# Reading a Helical Surface: An Antibody Fv Against Kinesin Light Chain

A tryptophan lies exposed on a helical face of this target, a broad aromatic surface among threonines, asparagines and aspartates. A binder here has to cover a greasy patch while satisfying many polar neighbors. The target was kinesin light chain from leotiomyceta, a group of fungi; the sequence may be only one domain of the protein. The binder was an antibody Fv, made of VH and VL. Everything said here about structure or binding was computed, and none of it was measured.

Residues are numbered sequentially along each chain shown.

Target sequence: METSKTTLGVDHPDTLTSIANLASTFWNQGRWEEAEQLQVLVTETSKTKLGVDHPSTLTSMDNLASTYIDQDQWQEAEQLQVLVMERSKTKLGVDHPDTLTSMANLAFT

Starting binder: VH: QVQLVQSGAEVKKPGSSVKVSCKASGGSFSKYAFSWVRQAPGQGLEWMGGIIPDVDDINYAQKFQGRVTITADESTSTAYMELSSLRSEDTAVYYCARDLGPGFPQGLGYWGRGTLVTVSS VL: DIQMTQSPSTLSASVGDRVTITCRASEGKSIFLAWYQQKPGKAPKLLIYKASYLQSGVPSRFSGSRSGTEFTLTISSLQPDDFATYYCQQNRGGTWTFGGGTKVEIK

The tryptophan is target Trp27. In the starting model, Phe104 of VH and Phe32 of VL both packed against it. VH also lay along target residues Asp14 to Asn28, while VL reached toward Asp62, Asp70, Asp72 and Thr101. Each variant below was built on the current lead, meaning the best design up to that point, beginning with the starting binder.

## CDR-H2 and its neighbors

The first variant paired VH Asp54 to Tyr with VL Lys50 to Leu. Asp54, in CDR-H2, hydrogen-bonded to target Ser18. Lys50, in CDR-L2, only grazed Thr59 and Asp62. The double mutant was predicted to bind the target far less avidly than the current lead, which was kept. The model gave no reliable placement for either new side chain. Losing a small acid beside Ser18 and a positive charge near Asp62 may both have hurt, but the pair cannot be separated.

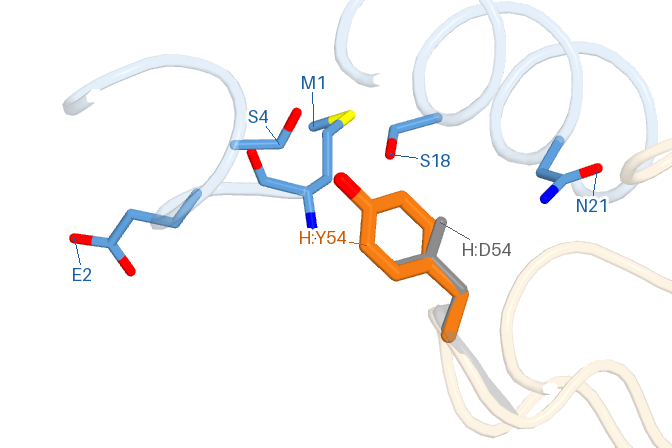
VH Asp54 to Tyr near target Ser18 and Asn21, with the old side chain gray, the new one orange and target residues blue; the variant is laid onto the earlier pose. The close-ups each come from a single predicted structure, whose polar contacts are dashed; the text follows the consensus of the predictions, so the two can differ.

The next variant combined VH Asp57 to Leu with VH Gly103 to Ser. Asp57, in CDR-H2, hydrogen-bonded to target Thr25 and Asn28 and packed on Thr25. Gly103, in CDR-H3, used its backbone to hydrogen-bond to Asn21. It was binding to the target that was assessed, and this variant was predicted to bind much more weakly than the current lead, so it was set aside. Neither new residue was placed reliably. Leucine cannot replace aspartate's hydrogen bonds, a likely part of the loss, though the serine's share was unresolved.

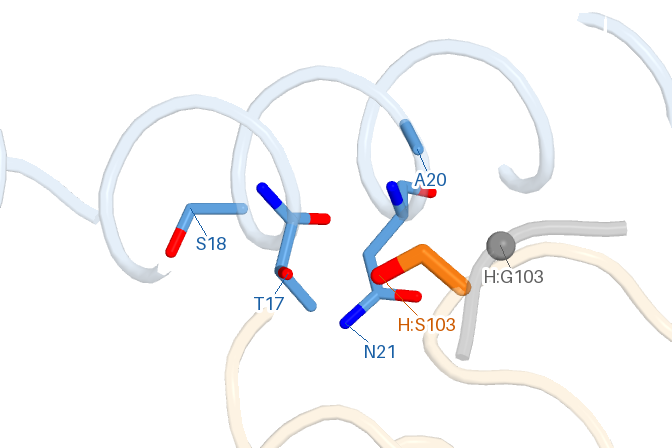
VH Gly103 to Ser near target Thr17, Ser18, Ala20 and Asn21, with the variant laid onto the earlier pose.

## CDR-L3 beside the tryptophans

VL Asn91 to Tyr came next. Asn91, in CDR-L3, made only slight contact with target Trp27. For the binder carrying this substitution, association with the target was predicted to be favored over the current lead, and the variant became the new lead. Tyr91 packed on Trp27 and Asn28 and hydrogen-bonded to Asn28. An aromatic ring with a polar hydroxyl plausibly suits a tryptophan beside an asparagine. Elsewhere, the side chain of VH Lys31 gained a hydrogen bond to the backbone of Asp14.

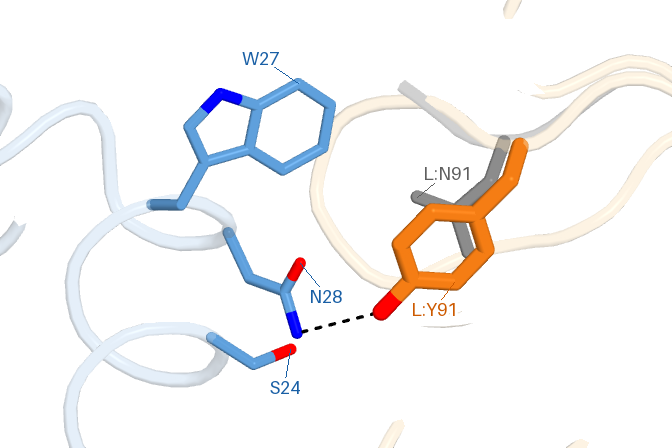
VL Asn91 to Tyr beside target Ser24, Trp27 and Asn28.

Two substitutions were then made together: VH Asn59 to Ile, in CDR-H2, and VL Gly94 to Ala, in CDR-L3. Asn59 lay just within reach of target Asn28, and Gly94 hydrogen-bonded to that same residue through its backbone. With both in place, the binder was predicted to underperform the current lead, which stood. Ile59 found no steady partner, and Ala94 kept only a slight contact with Asn28. Hydrogen bonds from VH Asp57 to Asn28 and from VH Lys31 to Asp14 also disappeared. Lost polar contact around Asn28 is a reasonable explanation, but neither substitution can be blamed alone.

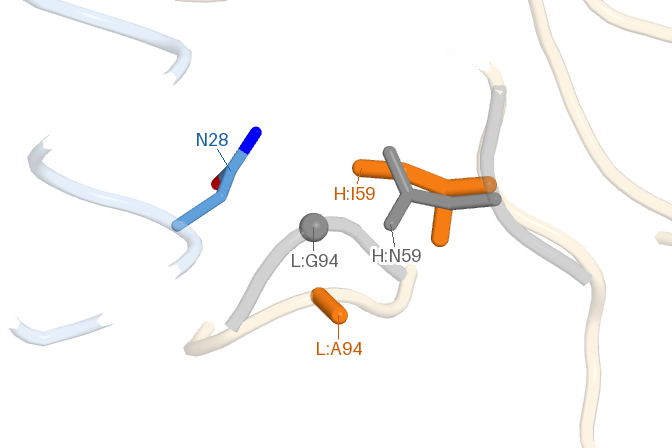
VL Gly94 to Ala and VH Asn59 to Ile near target Asn28.

VL Gly93 to Lys followed. This CDR-L3 glycine had only brushed target Trp27 and Asn28. With lysine in place, the target was predicted to be engaged about as well as by the current lead, and the substitution was not carried forward. Lys93 packed on Trp32, while Tyr91 lost its packing on Asn28. The gain and the loss may roughly have offset each other.

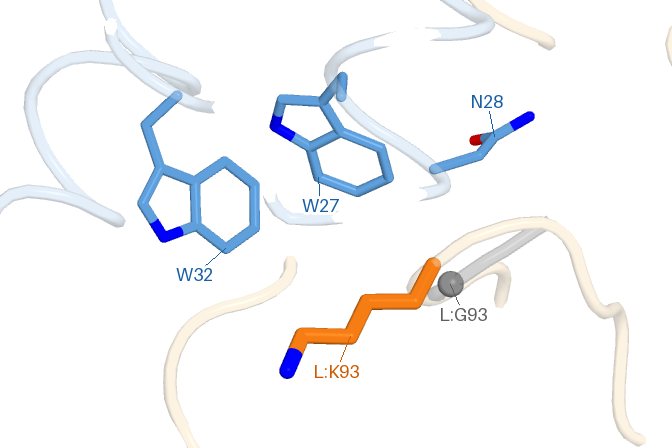
VL Gly93 to Lys near target Trp27, Asn28 and Trp32.

## CDR-H1 and the tip of CDR-H3

The following variant joined VH Lys31 to Gln with VH Phe104 to Ser. Lys31, in CDR-H1, packed on target Asp14 and Thr17. Its side chain hydrogen-bonded to Ser18 and to the backbone of Asp14, and its own backbone bonded to Asn21. Phe104, in CDR-H3, packed on Ser24, Trp27, Gln39 and Asn63. Put simply, the pair was predicted to make the binder stick to the target more tightly, and both substitutions entered the lead. Gln31 retained all the hydrogen bonds and the packing on Thr17, while Ser104 hydrogen-bonded to Asn63. A small polar residue may suit Asn63 better than a phenylalanine, but the two effects were not separated.

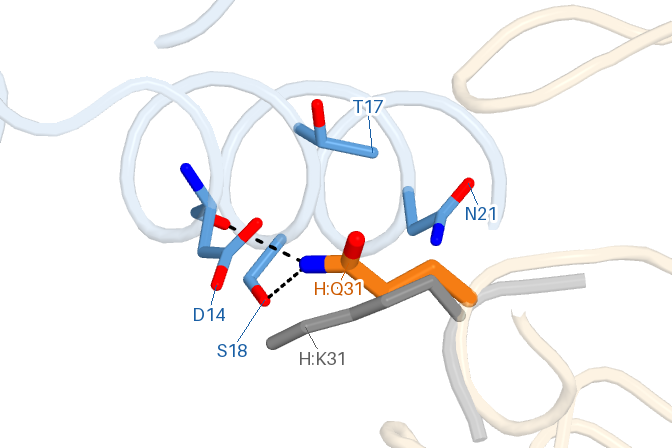
VH Lys31 to Gln beside target Asp14, Thr17, Ser18 and Asn21.

## From CDR-L3 to CDR-L2

VL Gly93 was revisited, now as Gly93 to Leu. The glycine still made only light contact with target Trp27 and Asn28. The mutant was predicted to bind more avidly than the current lead and replaced it. Leu93 packed on Trp27, Asn28 and Trp32, so a greasy side chain between two tryptophans is the likely benefit. This came despite the loss of Phe32 packing on Trp27 and of two Tyr53 hydrogen bonds, to Asp62 and Thr101.

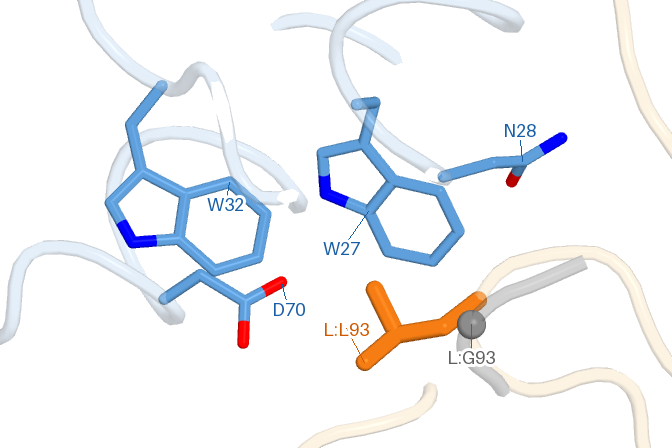
VL Gly93 to Leu near target Trp27, Asn28, Trp32 and Asp70.

Next, VH Pro102 to Gln was combined with VL Leu54 to His. Pro102, in CDR-H3, packed on target Thr17; Leu54, in CDR-L2, scarcely met Asp98. When binding to the target was assessed, this variant was predicted to bind less strongly than the current lead, which remained. Yet Gln102 still packed on Thr17, His54 packed on Pro97, and VL Phe32 regained Trp27. The contacts do not explain the result.

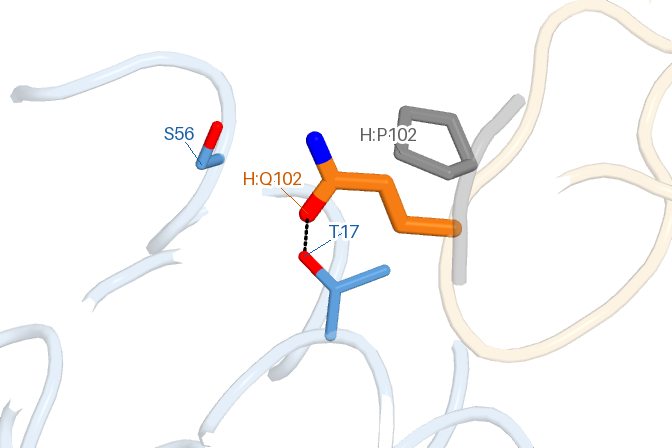
VH Pro102 to Gln near target Thr17 and Ser56.

VL Ser52 to Ala tested another CDR-L2 position. Ser52 packed on target Thr101 and hydrogen-bonded to Asn105. For this variant, association with the target was predicted to be about on par with the current lead, and the serine was kept. Ala52 made no steady contact, which suggests that the serine's contacts contributed little overall.

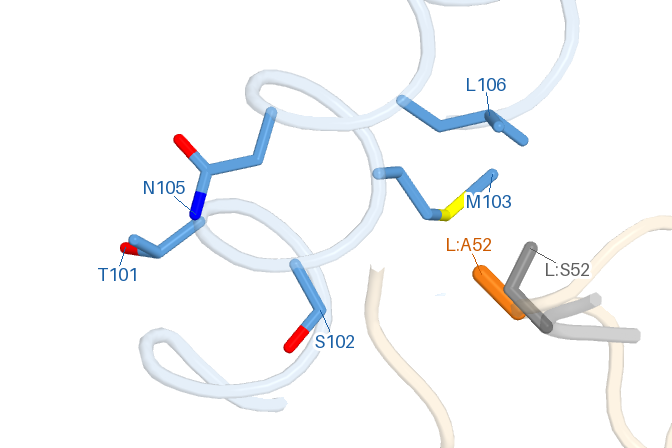
VL Ser52 to Ala near target Thr101, Ser102, Met103, Asn105 and Leu106.

## Polar and hydrophobic anchors

VH Gln31 to Asp returned to CDR-H1. Gln31 made side-chain hydrogen bonds to target Ser18 and the backbone of Asp14, a backbone hydrogen bond to Asn21, and packing on Thr17. With aspartate in place, the binder was predicted to underperform the current lead by a wide margin, and Gln31 stayed. Asp31 kept the packing and the backbone bond but lost both side-chain bonds. Hydrogen bonds from VH Asp54 to Ser18 and from the Gly103 backbone to Asn63 also vanished. A negative charge close to Asp14 was probably unfavorable.

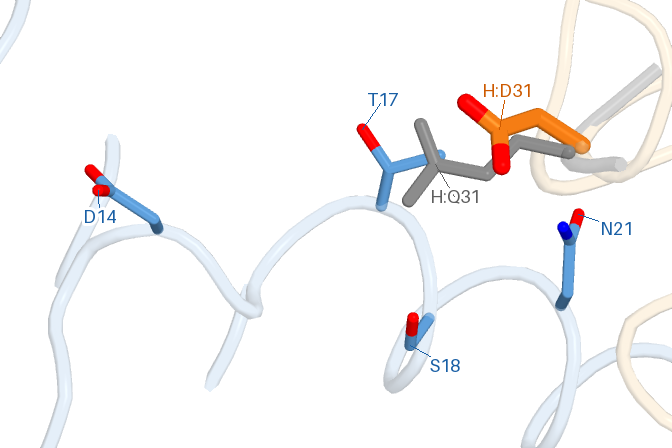
VH Gln31 to Asp beside target Asp14, Thr17, Ser18 and Asn21.

VL Ile31 to Thr altered CDR-L1, where Ile31 packed on target Asp62. With threonine there, the target was predicted to be engaged far worse than by the current lead, which was retained. Thr31 had no steady contact. VL Tyr53 gained packing on Asp98 and Thr101, but the Gly103 backbone bond to Asn63 was lost. Threonine's smaller, more polar side chain may fill this position poorly.

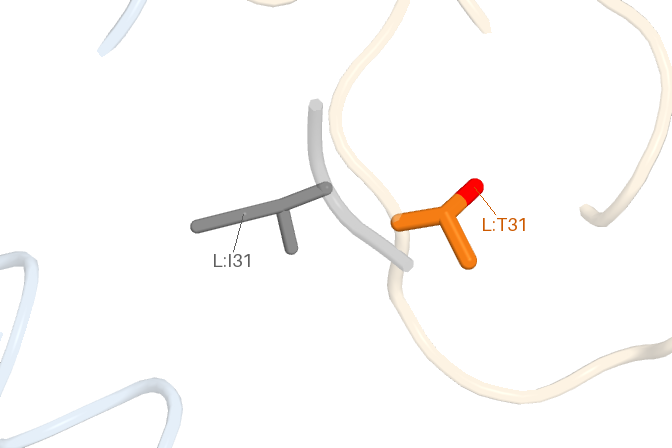
VL Ile31 to Thr, with the old binder laid onto the new pose; no target residue lies close enough to be drawn.

VH Gly103 to Ile changed the CDR-H3 glycine, whose backbone now hydrogen-bonded to both Asn21 and Asn63 of the target. Put simply, isoleucine was predicted to make the binder stick less tightly, and the glycine was kept. Ile103 packed on Ala20, Ser56 and Thr59, but both backbone bonds were gone, along with the Ser104 bond to Asn63 and Leu93 packing on Asn28. The added bulk probably cost more in polar contact than it returned in packing.

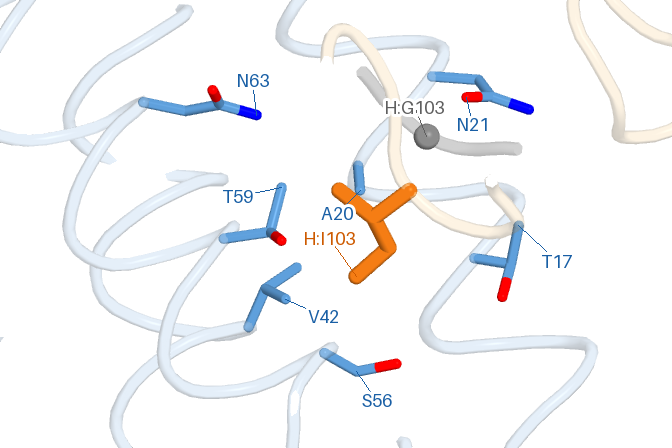
VH Gly103 to Ile near target Ala20, Ser56, Thr59 and Asn63.

VH Ser104 to Glu addressed the neighboring residue, which hydrogen-bonded to target Asn63. The mutant was predicted to bind far less avidly than the current lead, so serine remained. Glu104 could not be placed reliably. A larger, negatively charged side chain near Asp62 was plausibly unwelcome.

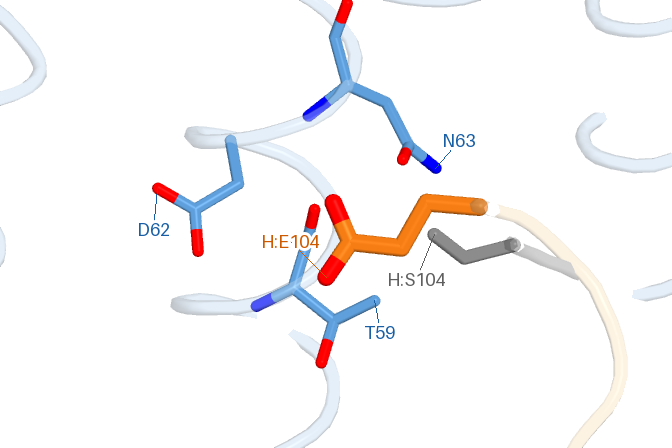
VH Ser104 to Glu near target Thr59, Asp62 and Asn63, with the variant laid onto the earlier pose.

## The CDR-H2 acid, CDR-L1 and the CDR-H3 glycine

A further pair joined VH Asp57 to Ile with VL Lys29 to Arg. Asp57 retained its hydrogen bonds to target Thr25 and Asn28 and its packing on Thr25. Lys29, in CDR-L1, packed on Ile69 and Asp70 and formed a salt bridge with Asp72. Binding to the target was predicted to be much weaker than for the current lead, which was unchanged. Arg29 preserved the salt bridge and added a hydrogen bond to the backbone of Ile69, whereas Ile57 kept only its packing on Thr25. Contacts from VH Asp54 to Asn21, VH Val55 to Leu22 and VL Ile31 to Asp62 were also lost. The missing Asp57 hydrogen bonds are the likelier cause, though this pair alone could not show it.

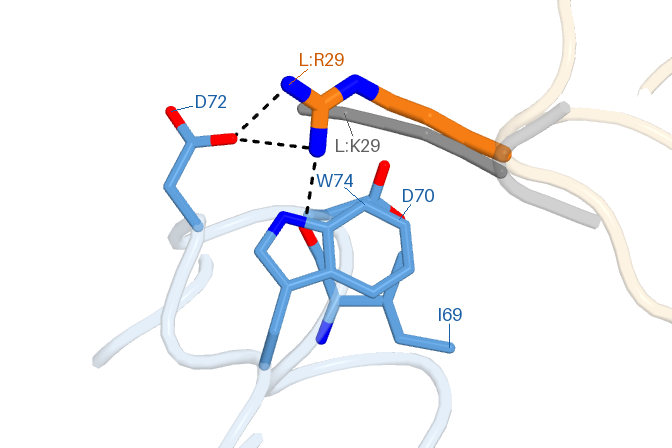
VL Lys29 to Arg near target Ile69, Asp70, Asp72 and Trp74.

VH Asp57 to Leu was then made alone, removing the same acid from its place beside Thr25 and Asn28. For this binder, association with the target was predicted to be strongly disfavored relative to the current lead, and aspartate stayed. Leu57 packed on Ser24 and Thr25 but formed no hydrogen bonds. Hydrophobic contact apparently could not compensate for the lost polar ones.

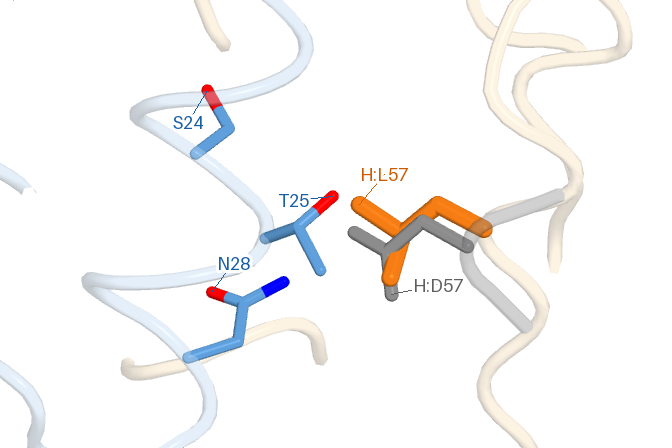
VH Asp57 to Leu near target Ser24, Thr25 and Asn28.

VL Ile31 to Asn tried a different polar residue where isoleucine packed on target Asp62. With asparagine in place, the binder was predicted to fall far short of the current lead, and isoleucine was retained. Asn31 only skimmed Asn105. VL Phe32 and Tyr53 gained contacts with Trp27, Asp62 and Thr101, but Leu93 lost its packing on Trp27 and Gly103 its backbone bond to Asn63. As with threonine, the loss of hydrophobic character is a plausible cause.

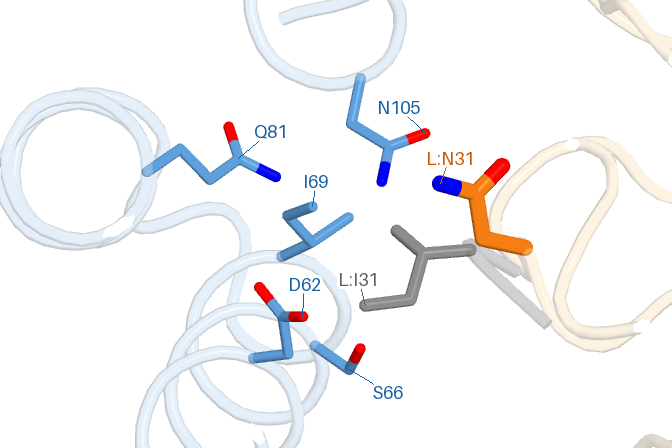
VL Ile31 to Asn near target Asp62, Ser66, Ile69, Gln81 and Asn105.

VH Gly103 to Ser was also examined alone, again replacing the glycine whose backbone bonded to target Asn21 and Asn63. With serine, the target was predicted to be engaged less well than by the current lead, and the glycine was kept. Ser103 made only faint contact with Ala20, Asn21, Thr59 and Asn63, and the backbone bonds were absent. Even a small side chain seemed to disturb this position.

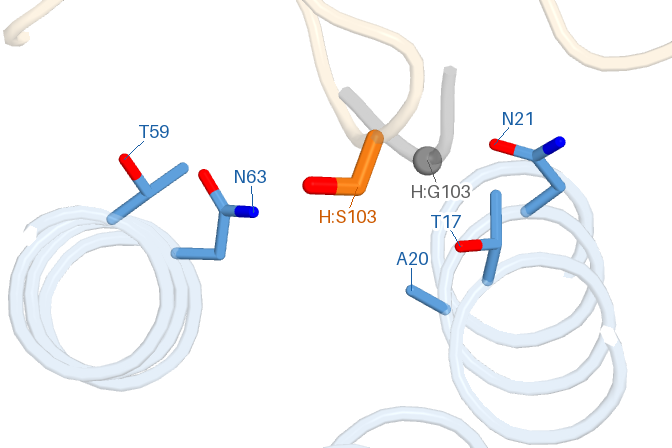
VH Gly103 to Ser near target Ala20, Asn21, Thr59 and Asn63.

## The resulting binder

The overall best design carried VH Lys31 to Gln and Phe104 to Ser, with VL Asn91 to Tyr and Gly93 to Leu. It was predicted to bind far better than the starting binder. Whether it binds in reality is unknown.

Final binder: VH: QVQLVQSGAEVKKPGSSVKVSCKASGGSFSQYAFSWVRQAPGQGLEWMGGIIPDVDDINYAQKFQGRVTITADESTSTAYMELSSLRSEDTAVYYCARDLGPGSPQGLGYWGRGTLVTVSS VL: DIQMTQSPSTLSASVGDRVTITCRASEGKSIFLAWYQQKPGKAPKLLIYKASYLQSGVPSRFSGSRSGTEFTLTISSLQPDDFATYYCQQYRLGTWTFGGGTKVEIK

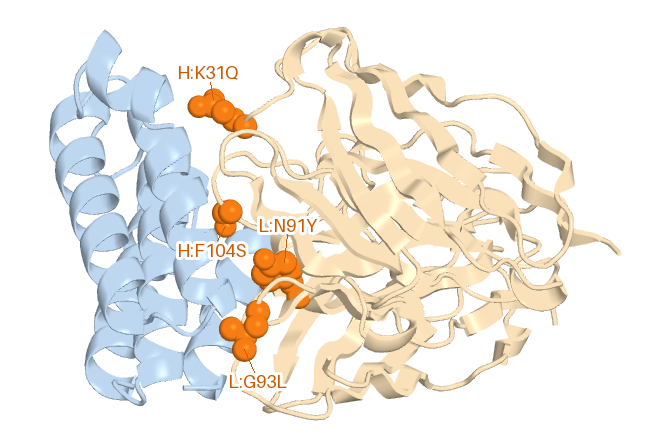
The whole final complex, with the target pale blue, the binder pale orange, and the side chains that differ from the start shown as orange spheres.

## What this target wants from a binder

The predictions favored an aromatic and greasy CDR-L3 against Trp27 and Trp32. Tyr91 added packing and a hydrogen bond, and Leu93 improved on glycine, whereas lysine at 93, tried in an earlier lead, made little difference.

On VH, they favored aspartate at 57, where leucine alone was strongly unfavorable and isoleucine failed in combination. They favored glycine at 103, since both isoleucine and serine weakened predicted binding. Glutamine at 31 and serine at 104 entered together, so their separate merits are uncertain, but an acid at either position was strongly disfavored. New negative charge near Asp14 or Asp62 is best avoided.

On VL, Ile31 should stay hydrophobic, as threonine and asparagine both fared far worse. Ser52 appeared tolerant of change. The evidence is less certain for VH Asp54, Asn59 and Pro102, and for VL Lys29, Lys50, Leu54 and Gly94, because these were changed only in pairs. Keeping them is the cautious choice.